# Designing a nanobody against a DUF2853 family protein

The target is a bacterial protein of the DUF2853 family, or possibly one domain of it.

Target sequence: MADWAADVKKYAPDADDTVIAGIVKHCGIALQSADSSLVSFSDPAELARVRESFLKKKLGLTEDDASLDAAISSVGAKLAGTSRRNRVTVYYLLADHFGKLSLFG

Its largely helical site includes the stretch from K25 to S36, along with E46, R49, S53, K57, R87 and Y91. The binder is a nanobody, numbered sequentially rather than by an antibody scheme.

Starting binder: QVQLVESGGGLVQAGGSLRLSCAASGYTFSTYDMGWFRQAPGKEREGVAAMTSDGSKALYADSVKGRFTISRDKGKNTVYLQMDSLKPEDTATYYCAAGDDIYSMGDFDQWGQGTQVTVSS

Folding the sequences together gives this model.
């Protein structure tokens, strides 16, 4: 928990710990493996899962695929200063981008 | 509507093995990521293992890595959990679940009724 929240707060210093904990719970056991706790921005299949599952189904977004992919790329660009792109941080920044953080709090 | 039916639970001595099965009906099984969850009395339900719809990736909770193996058989619309080296701490009701994404197990929304596993010391 603390490691996930600390990383989120590098990019969103005012992030609510309850929201972060909700995102951690949402990810589940994906966070218990080094590989699956990161998002690979070079893997189109993984990015498609982020778009189809997290953005469309969890966040309820109805924008077209190009718009959703652009948001994913924008979050990836914010994280380009590190090789570790934590799934919790990616999901937090996407939910923040679309104004959907309350789904987790 | 999908129905998920777990089987294979029971009483087993510590160090023993069980194989849980989850039969799916009412859906195209091949479109869902599948997972196993468990809940012990007085505790929150927790994810145990998950597998992608195409079988290419599997995830495991740290507490079961190396002891439990998830697998699936598209021809039988069935997912399995092989549980080896069982410990008393593994005692719980085990649930099969289906969802869209193993990386978002909190969203799995299609559940079986559960099967009891009891591991005696």
């Amino acid at each position: 928990m603390a490691d996930w929240a600390a990383d989120v707060k590098k990019y969103a210093p005012d992030a609510d710990d309850t929201v972060i904990a909700g995102i951690v719970k949402h990810c589940g056991i994906a966070l218990q493996s080094a590989d699956s706790s990161l998002v690979s921005f070079s893997d189109p299949a993984e990015l498609a899962r982020v778009r189809e599952s997290f953005l469309k189904k969890k966040l309820g977004l109805t924008e077209d695929d190009a718009s959703l992919d652009a948001a994913i790329s924008s979050v990836g660009a914010k994280l380009a200063g590190t090789s570790r792109r934590n799934r919790v941080t990616v999901y937090y920044l996407l939910a923040d981008h679309f104004g959907k953080l309350s789904l987790f709090g | 509507q999908v129905q998920l039916v777990e089987s294979g639970g029971g009483l087993v001595q510590a160090g023993g093995s069980l194989r849980l099965s989850c039969a799916a009906s009412g859906y195209t099984f091949s479109t869902y990521d599948m997972g196993w969850f468990r809940q012990a009395p007085g505790k929150e339900r927790e994810g145990v293992a998950a597998m992608t719809s195409d079988g290419s990736k599997a995830l495991y909770a740290d507490s079961v890595k190396g002891r439990f193996t998830i697998s699936r058989d598209k021809g039988k619309n069935t997912v399995y959990l092989q549980m080896d080296s069982l410990k008393p701490e593994d005692t719980a009701t085990y649930y099969c679940a289906a969802g869209d994404d193993i990386y978002s197990m909190g969203d799995f929304d299609q559940w079986g009724q559960g099967t009891q596993v009891t591991v005696s010391s």

The binder's CDR3 loop meets the target around H26, R49 and K57, while CDR1, CDR2 and the framework add further contacts. Every structure and binding effect here, however plausible, is computed rather than measured. Each variant is built from, and compared with, the best design so far, called the reference.

## M to W at position 105

The binder's M105, in CDR3, rests against the target's I29. With W here, the binder is predicted to grip the target less well. W105 touches the target's G28 and I29 and forms a backbone hydrogen bond with H26, but the binder's D107 no longer nestles against H26. The bulky ring may disturb the neighboring loop.

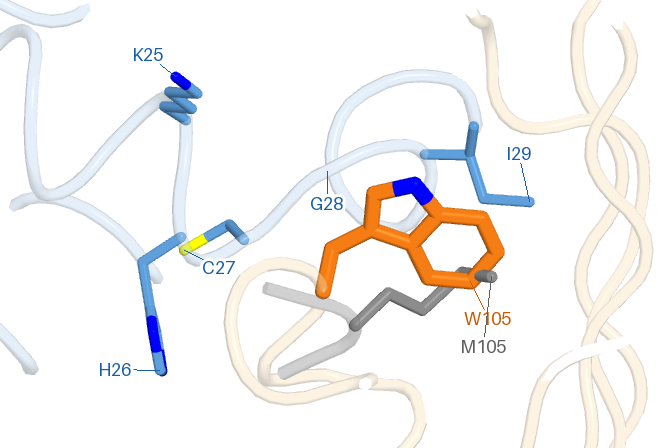
Position 105, M (gray) to W (orange), with target residues K25 to I29 in blue. Throughout, dashed lines are the polar contacts of just the one model drawn; the text goes by what most predictions agree on, which may be fewer bonds.

## D to S at position 33, D to E at 101, G to S at 106

The binder's D33 (CDR1) and D101 (CDR3) form salt bridges with the target's R49, and D101 also touches S53. G106, in CDR3, bonds to the target's H26, backbone to backbone. With these substitutions, the target is predicted to find the binder a far looser partner. No reliable bound structure emerges, and the blame cannot be apportioned.

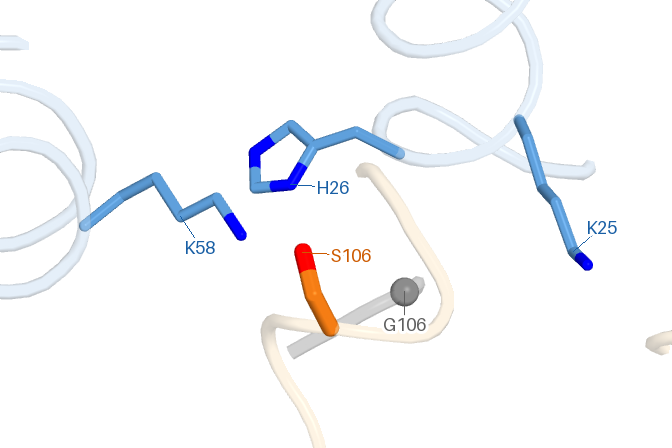
G to S at position 106, laid onto the earlier design's pose, near target K25, H26 and K58.

## Y to P at position 103

Y103, in the binder's CDR3, lies against the target's A30, S36, R49 and R87. With P, the binder is expected to bind much less tightly, and it has no convincing placement. Proline restricts the backbone and lacks an amide hydrogen, so it may distort the loop.

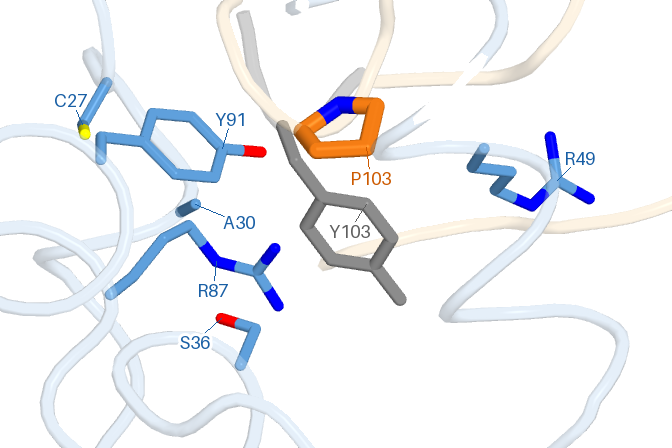
Y to P at position 103, with target A30, S36, R49 and R87.

## T to G at position 28

The binder's T28, in CDR1, makes no persistent contact with the target. With G in place, the binder is predicted to outbind the reference. G28 makes no lasting contact either, so contacts do not explain the gain. This variant becomes the reference.

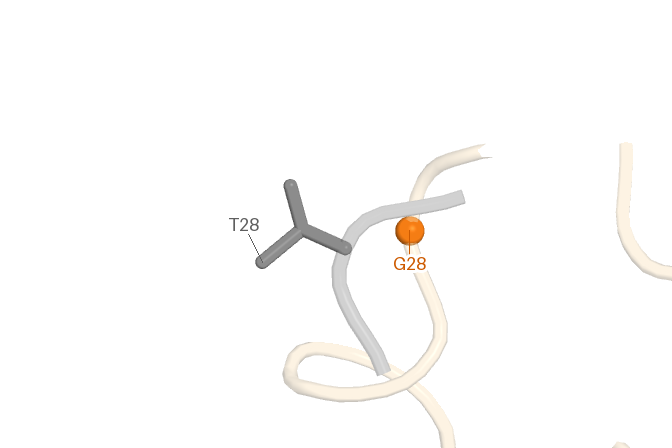
T to G at position 28, with no target residue close enough to draw.

## D to E at position 101

In the reference, D101 forms a salt bridge with the target's R49 and touches and hydrogen-bonds to S53. With E, the modelled grip is far worse. E101 merely touches S53. The binder's D33 also loses R49, and its L59 shifts from the target's I29 and A30 to S36. Since the charge is unchanged, the extra length is the likely problem.

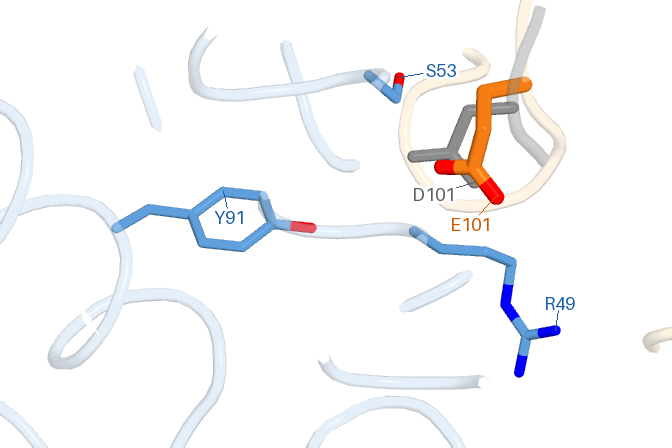
D to E at position 101, with target R49, S53 and Y91.

## Y to I at position 103

The binder's Y103 now contacts the target's S36, R49 and R87. With I engineered in, the target is expected to find the binder a looser partner. I103 touches A30 and R49 but loses S36 and R87. A branched hydrocarbon probably suits those polar neighbors poorly.

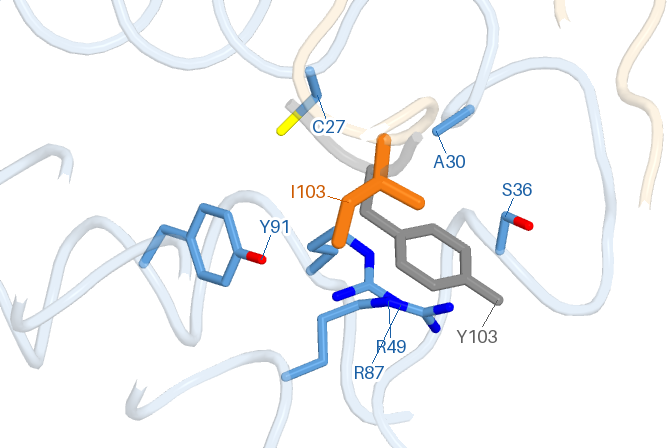
Y to I at position 103, with target A30, S36, R49 and R87.

## L to W at position 59

L59, in the binder's CDR2, sits against the target's I29 and A30. With W, the binder is expected to bind far less tightly. W59 reaches I29, Q32, S33 and S36, even hydrogen-bonding to S36. However, the binder's D62 and K65 lose their hydrogen bonds to the target's Q32, and M105 loses its backbone bond to H26. The large ring seems to win contacts by displacing its neighbors.

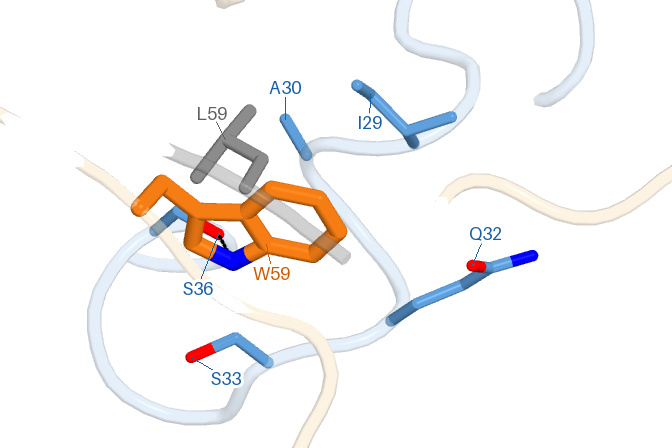
L to W at position 59, with target I29, A30, Q32, S33 and S36.

## M to K at position 105

The binder's M105 touches the target's I29 and bonds through its backbone to H26. With K in place, the binder is predicted to fall far short of the reference. The complex cannot be modelled with confidence. A positive charge may be unwelcome near the target's K25 and H26.

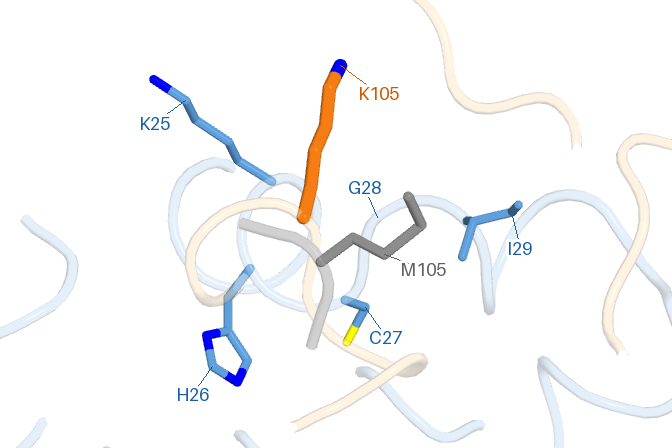
M to K at position 105, with target K25 to I29.

## D to N at position 101

D101 joins the target's R49 by a salt bridge and S53 by a hydrogen bond. With N, the binder's predicted grip is worse. N101 hydrogen-bonds to both residues but cannot form the salt bridge. Because N and D are nearly the same shape, the missing charge is the likely cost.

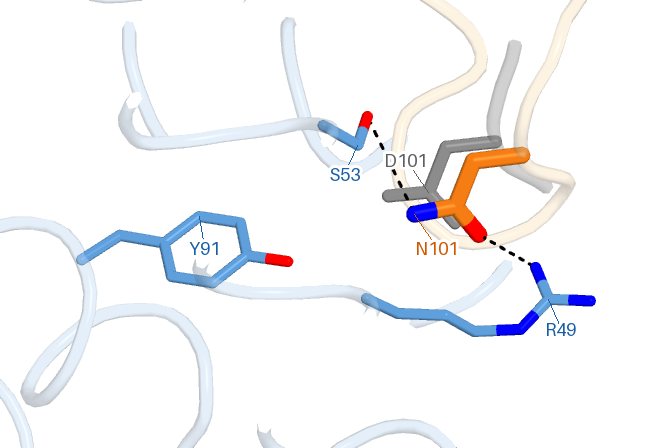
D to N at position 101, with target R49, S53 and Y91.

## A to L at position 50, Y to F at 103, S to G at 104

The binder's A50, in CDR2, grazes the target's I29. In CDR3, Y103 contacts the target's S36, R49 and R87, and S104 hydrogen-bonds to H26. With these substitutions, the target is predicted to find a much looser partner. No dependable binding arrangement appears. Crowding at 50, a lost hydroxyl at 103 or a floppier loop at 104 could each contribute.

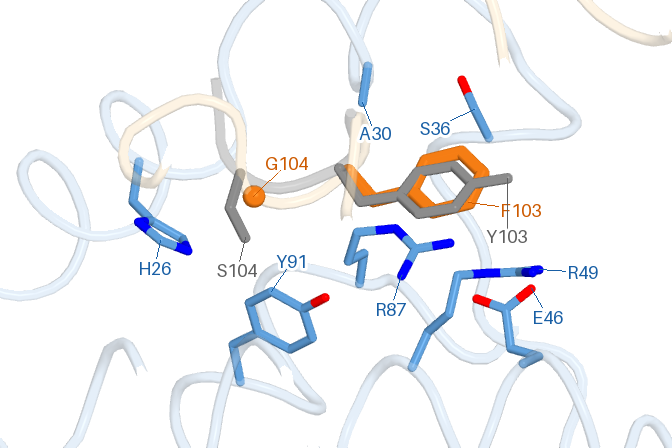
Y to F at position 103 and S to G at 104, with target H26, S36, R49 and R87.

## D to Q at position 101

The binder's D101 makes polar bonds to the target's R49 and S53. With Q, the binder is expected to bind far less tightly. Q101 touches both residues but bonds to neither. Both longer replacements, E and Q, fare worse than N, suggesting that length matters even more than charge.

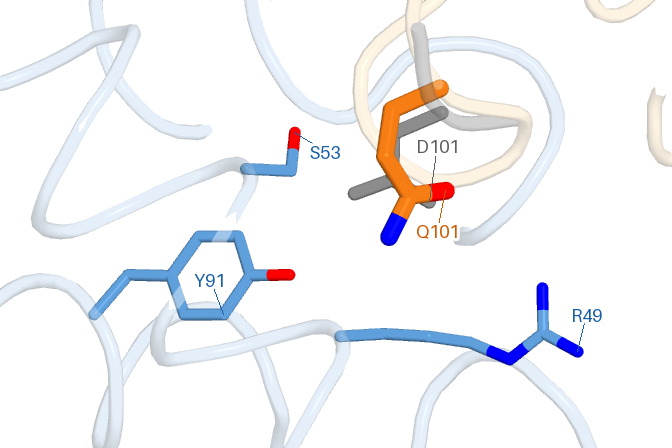
D to Q at position 101, with target R49, S53 and Y91.

## D to S at position 107

D107, in the binder's CDR3, touches and hydrogen-bonds to the target's H26 and forms a salt bridge with K58. With S in place, the binder is computed to outbind the reference. S107 only brushes H26 and S53, and the binder's D101 loses its hydrogen bond to S53. However, framework residue E44 gains a salt bridge with the target's K25, and the binder's M105 settles against C27 and G28. The smaller residue may let the loop seat better. This variant becomes the reference.

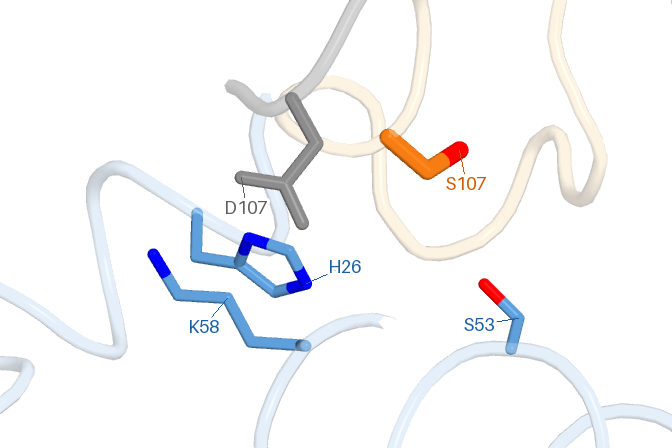
D to S at position 107, with target H26, S53 and K58.

## T to S at position 52, A to T at 58, M to D at 105

In the binder's CDR2, T52 skims the target's R49 and A58 has no lasting contact. M105 lies along the target's C27, G28 and I29, with backbone bonds to H26 and C27. With these substitutions, the binder is predicted to grip better.

Contacts at binder positions 52 and 58 are unchanged. D105 keeps the backbone bonds and adds a hydrogen bond to the backbone of the target's I29, while the binder's S104 loses its bond to H26. A short acid plausibly suits exposed backbone amides, but no substitution can be credited alone. All three enter the reference.

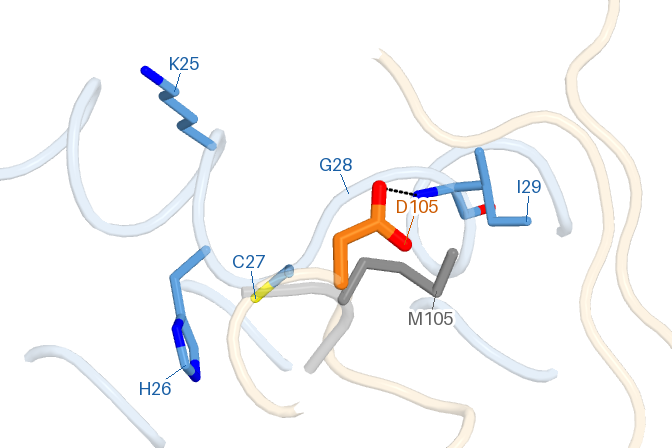
M to D at position 105, with target K25 to I29.

## D to E at position 101, S to Y at 104, G to P at 106

The binder's D101 pairs with the target's R49 and touches S53, S104 rests against H26, and G106 bonds to H26's backbone. With these substitutions, the target is expected to find a far looser partner. The prediction settles on no credible complex. E101 was already unfavorable alone, Y104 adds bulk, and proline cannot donate a backbone hydrogen bond, so several causes are possible.

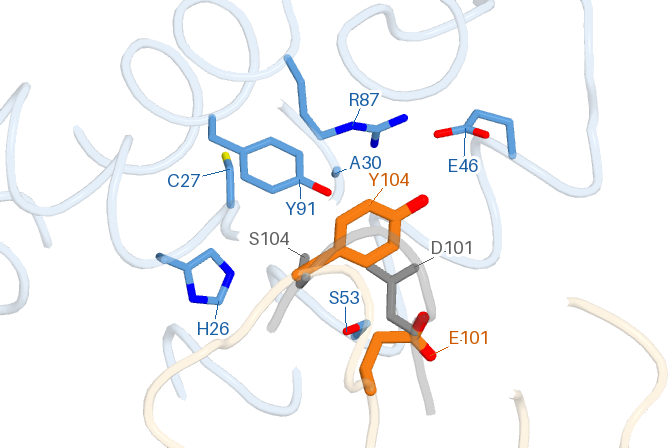
S to Y at position 104 and D to E at 101, with target H26, S53 and Y91.

## L to V at position 59, D to I at 100, S to A at 104

The binder's L59 contacts the target's I29 and A30, and S104 contacts H26. D100, in CDR3, hydrogen-bonds to the target's S53 and forms a salt bridge with its K57. With these substitutions, the binder is expected to bind much less tightly. V59 loses A30, while A104 keeps H26. I100 gains a backbone bond to R49 but only touches S53 and K57. Lost packing and lost charge may both contribute.

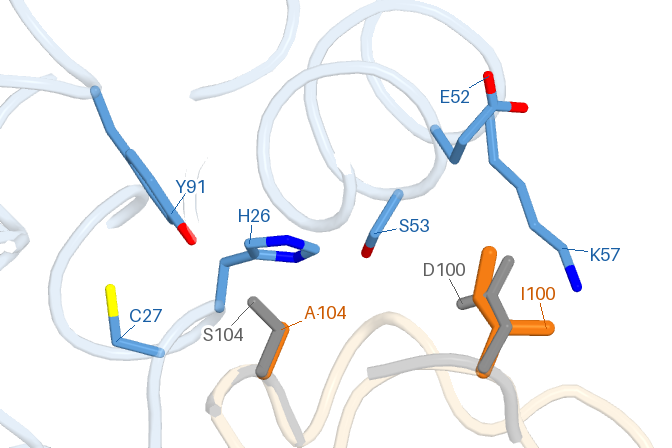
D to I at position 100 and S to A at 104, with target H26, S53 and K57.

## D to T at position 101

The binder's D101 touches the target's R49 and S53 and forms a salt bridge with R49. With T in place, the binder is predicted to underperform the reference. T101 retains only contact with R49, and the binder's D33 loses its own salt bridge there. Like N, a short neutral residue appears to cost less than a long one.

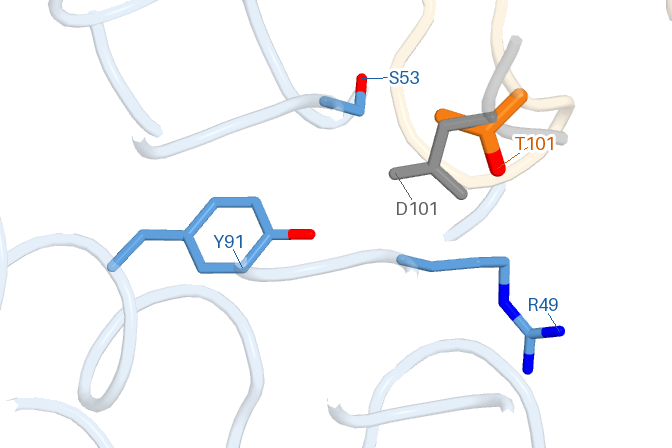
D to T at position 101, with target R49, S53 and Y91.

## D to F at position 100

The binder's D100 bonds to the target's S53 and K57. With F, the binder's modelled grip is worse. F100 leans on that lysine but forms neither the hydrogen bond nor the salt bridge. Nonpolar contact seems a poor replacement for them.

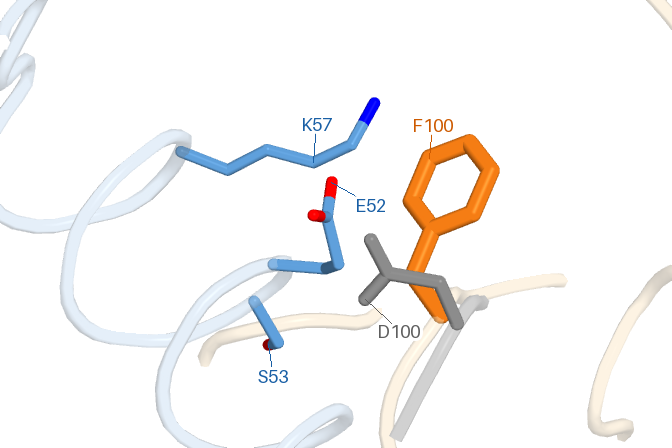
D to F at position 100, with target E52, S53 and K57.

## Y to N at position 103

The binder's Y103 lies among the target's A30, S36, R49 and R87. With N engineered in, the target is predicted to find the binder a tighter partner. N103 hydrogen-bonds to S36 and still touches R87. The binder's own K57 gains a hydrogen bond to the target's S36, and S104 gains one to Y91, although D33 loses its salt bridge with R49. Unlike I or P, a small amide can probably join this polar network. The substitution is kept.

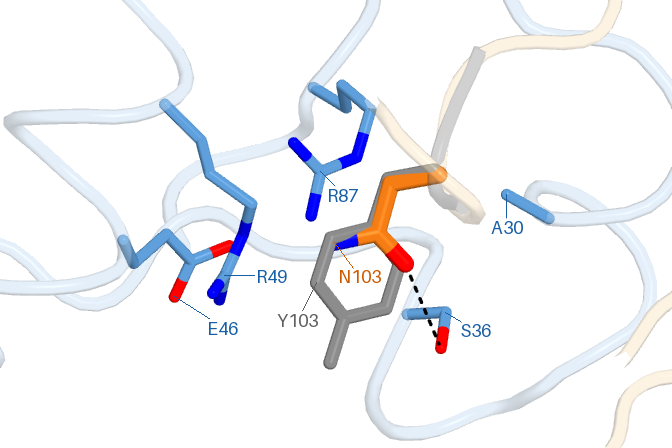
Y to N at position 103, with target A30, S36, R49 and R87.

## The resulting design

That last variant is the best overall, with a confidently modelled interface and far better predicted binding than the starting design. It carries G28, S52, T58, N103, D105 and S107.

Final binder: QVQLVESGGGLVQAGGSLRLSCAASGYGFSTYDMGWFRQAPGKEREGVAAMSSDGSKTLYADSVKGRFTISRDKGKNTVYLQMDSLKPEDTATYYCAAGDDINSDGSFDQWGQGTQVTVSS

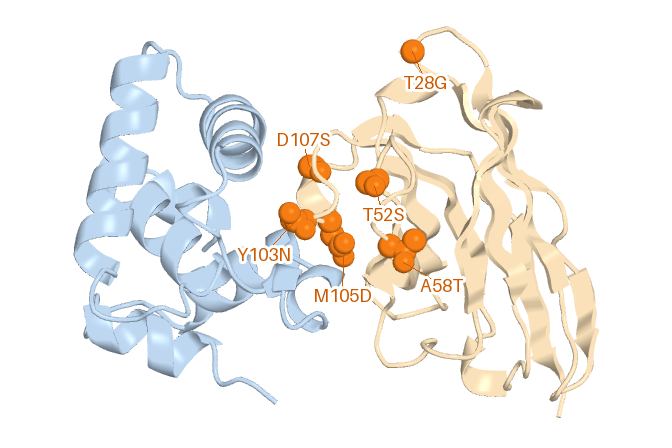
The final complex, with the target pale blue, the binder pale orange and side chains that differ from the start as orange spheres.

## What this target wants from a binder

The predictions favor a CDR3 rich in short, polar side chains. Binder position 100 favors D, facing the target's S53 and K57. Position 101 favors D over every alternative tried, although in the final model it only touches R49, so a salt bridge may not be the whole explanation. Position 103 favors N, bonded to the target's S36, and 107 favors S over D.

The binder's S104 reaches the target's H26 and Y91, while D105 and G106 hold the backbone between H26 and I29. Support for these residues is less direct, since D105 arrived with other substitutions and positions 104 and 106 were never varied alone.

Outside CDR3, the predictions favor a medium hydrophobe, L59, against the target's I29 and A30. The binder's K57 bonds to the target's S36, and framework residues E44, D62 and K65 engage K25 and Q32, though none of these was varied. Glycine at binder position 28 is favored without an evident contact.

The predictions disfavor W at binder positions 59 and 105, K at 105, P or I at 103, hydrophobes at 100 and, especially, longer side chains at 101.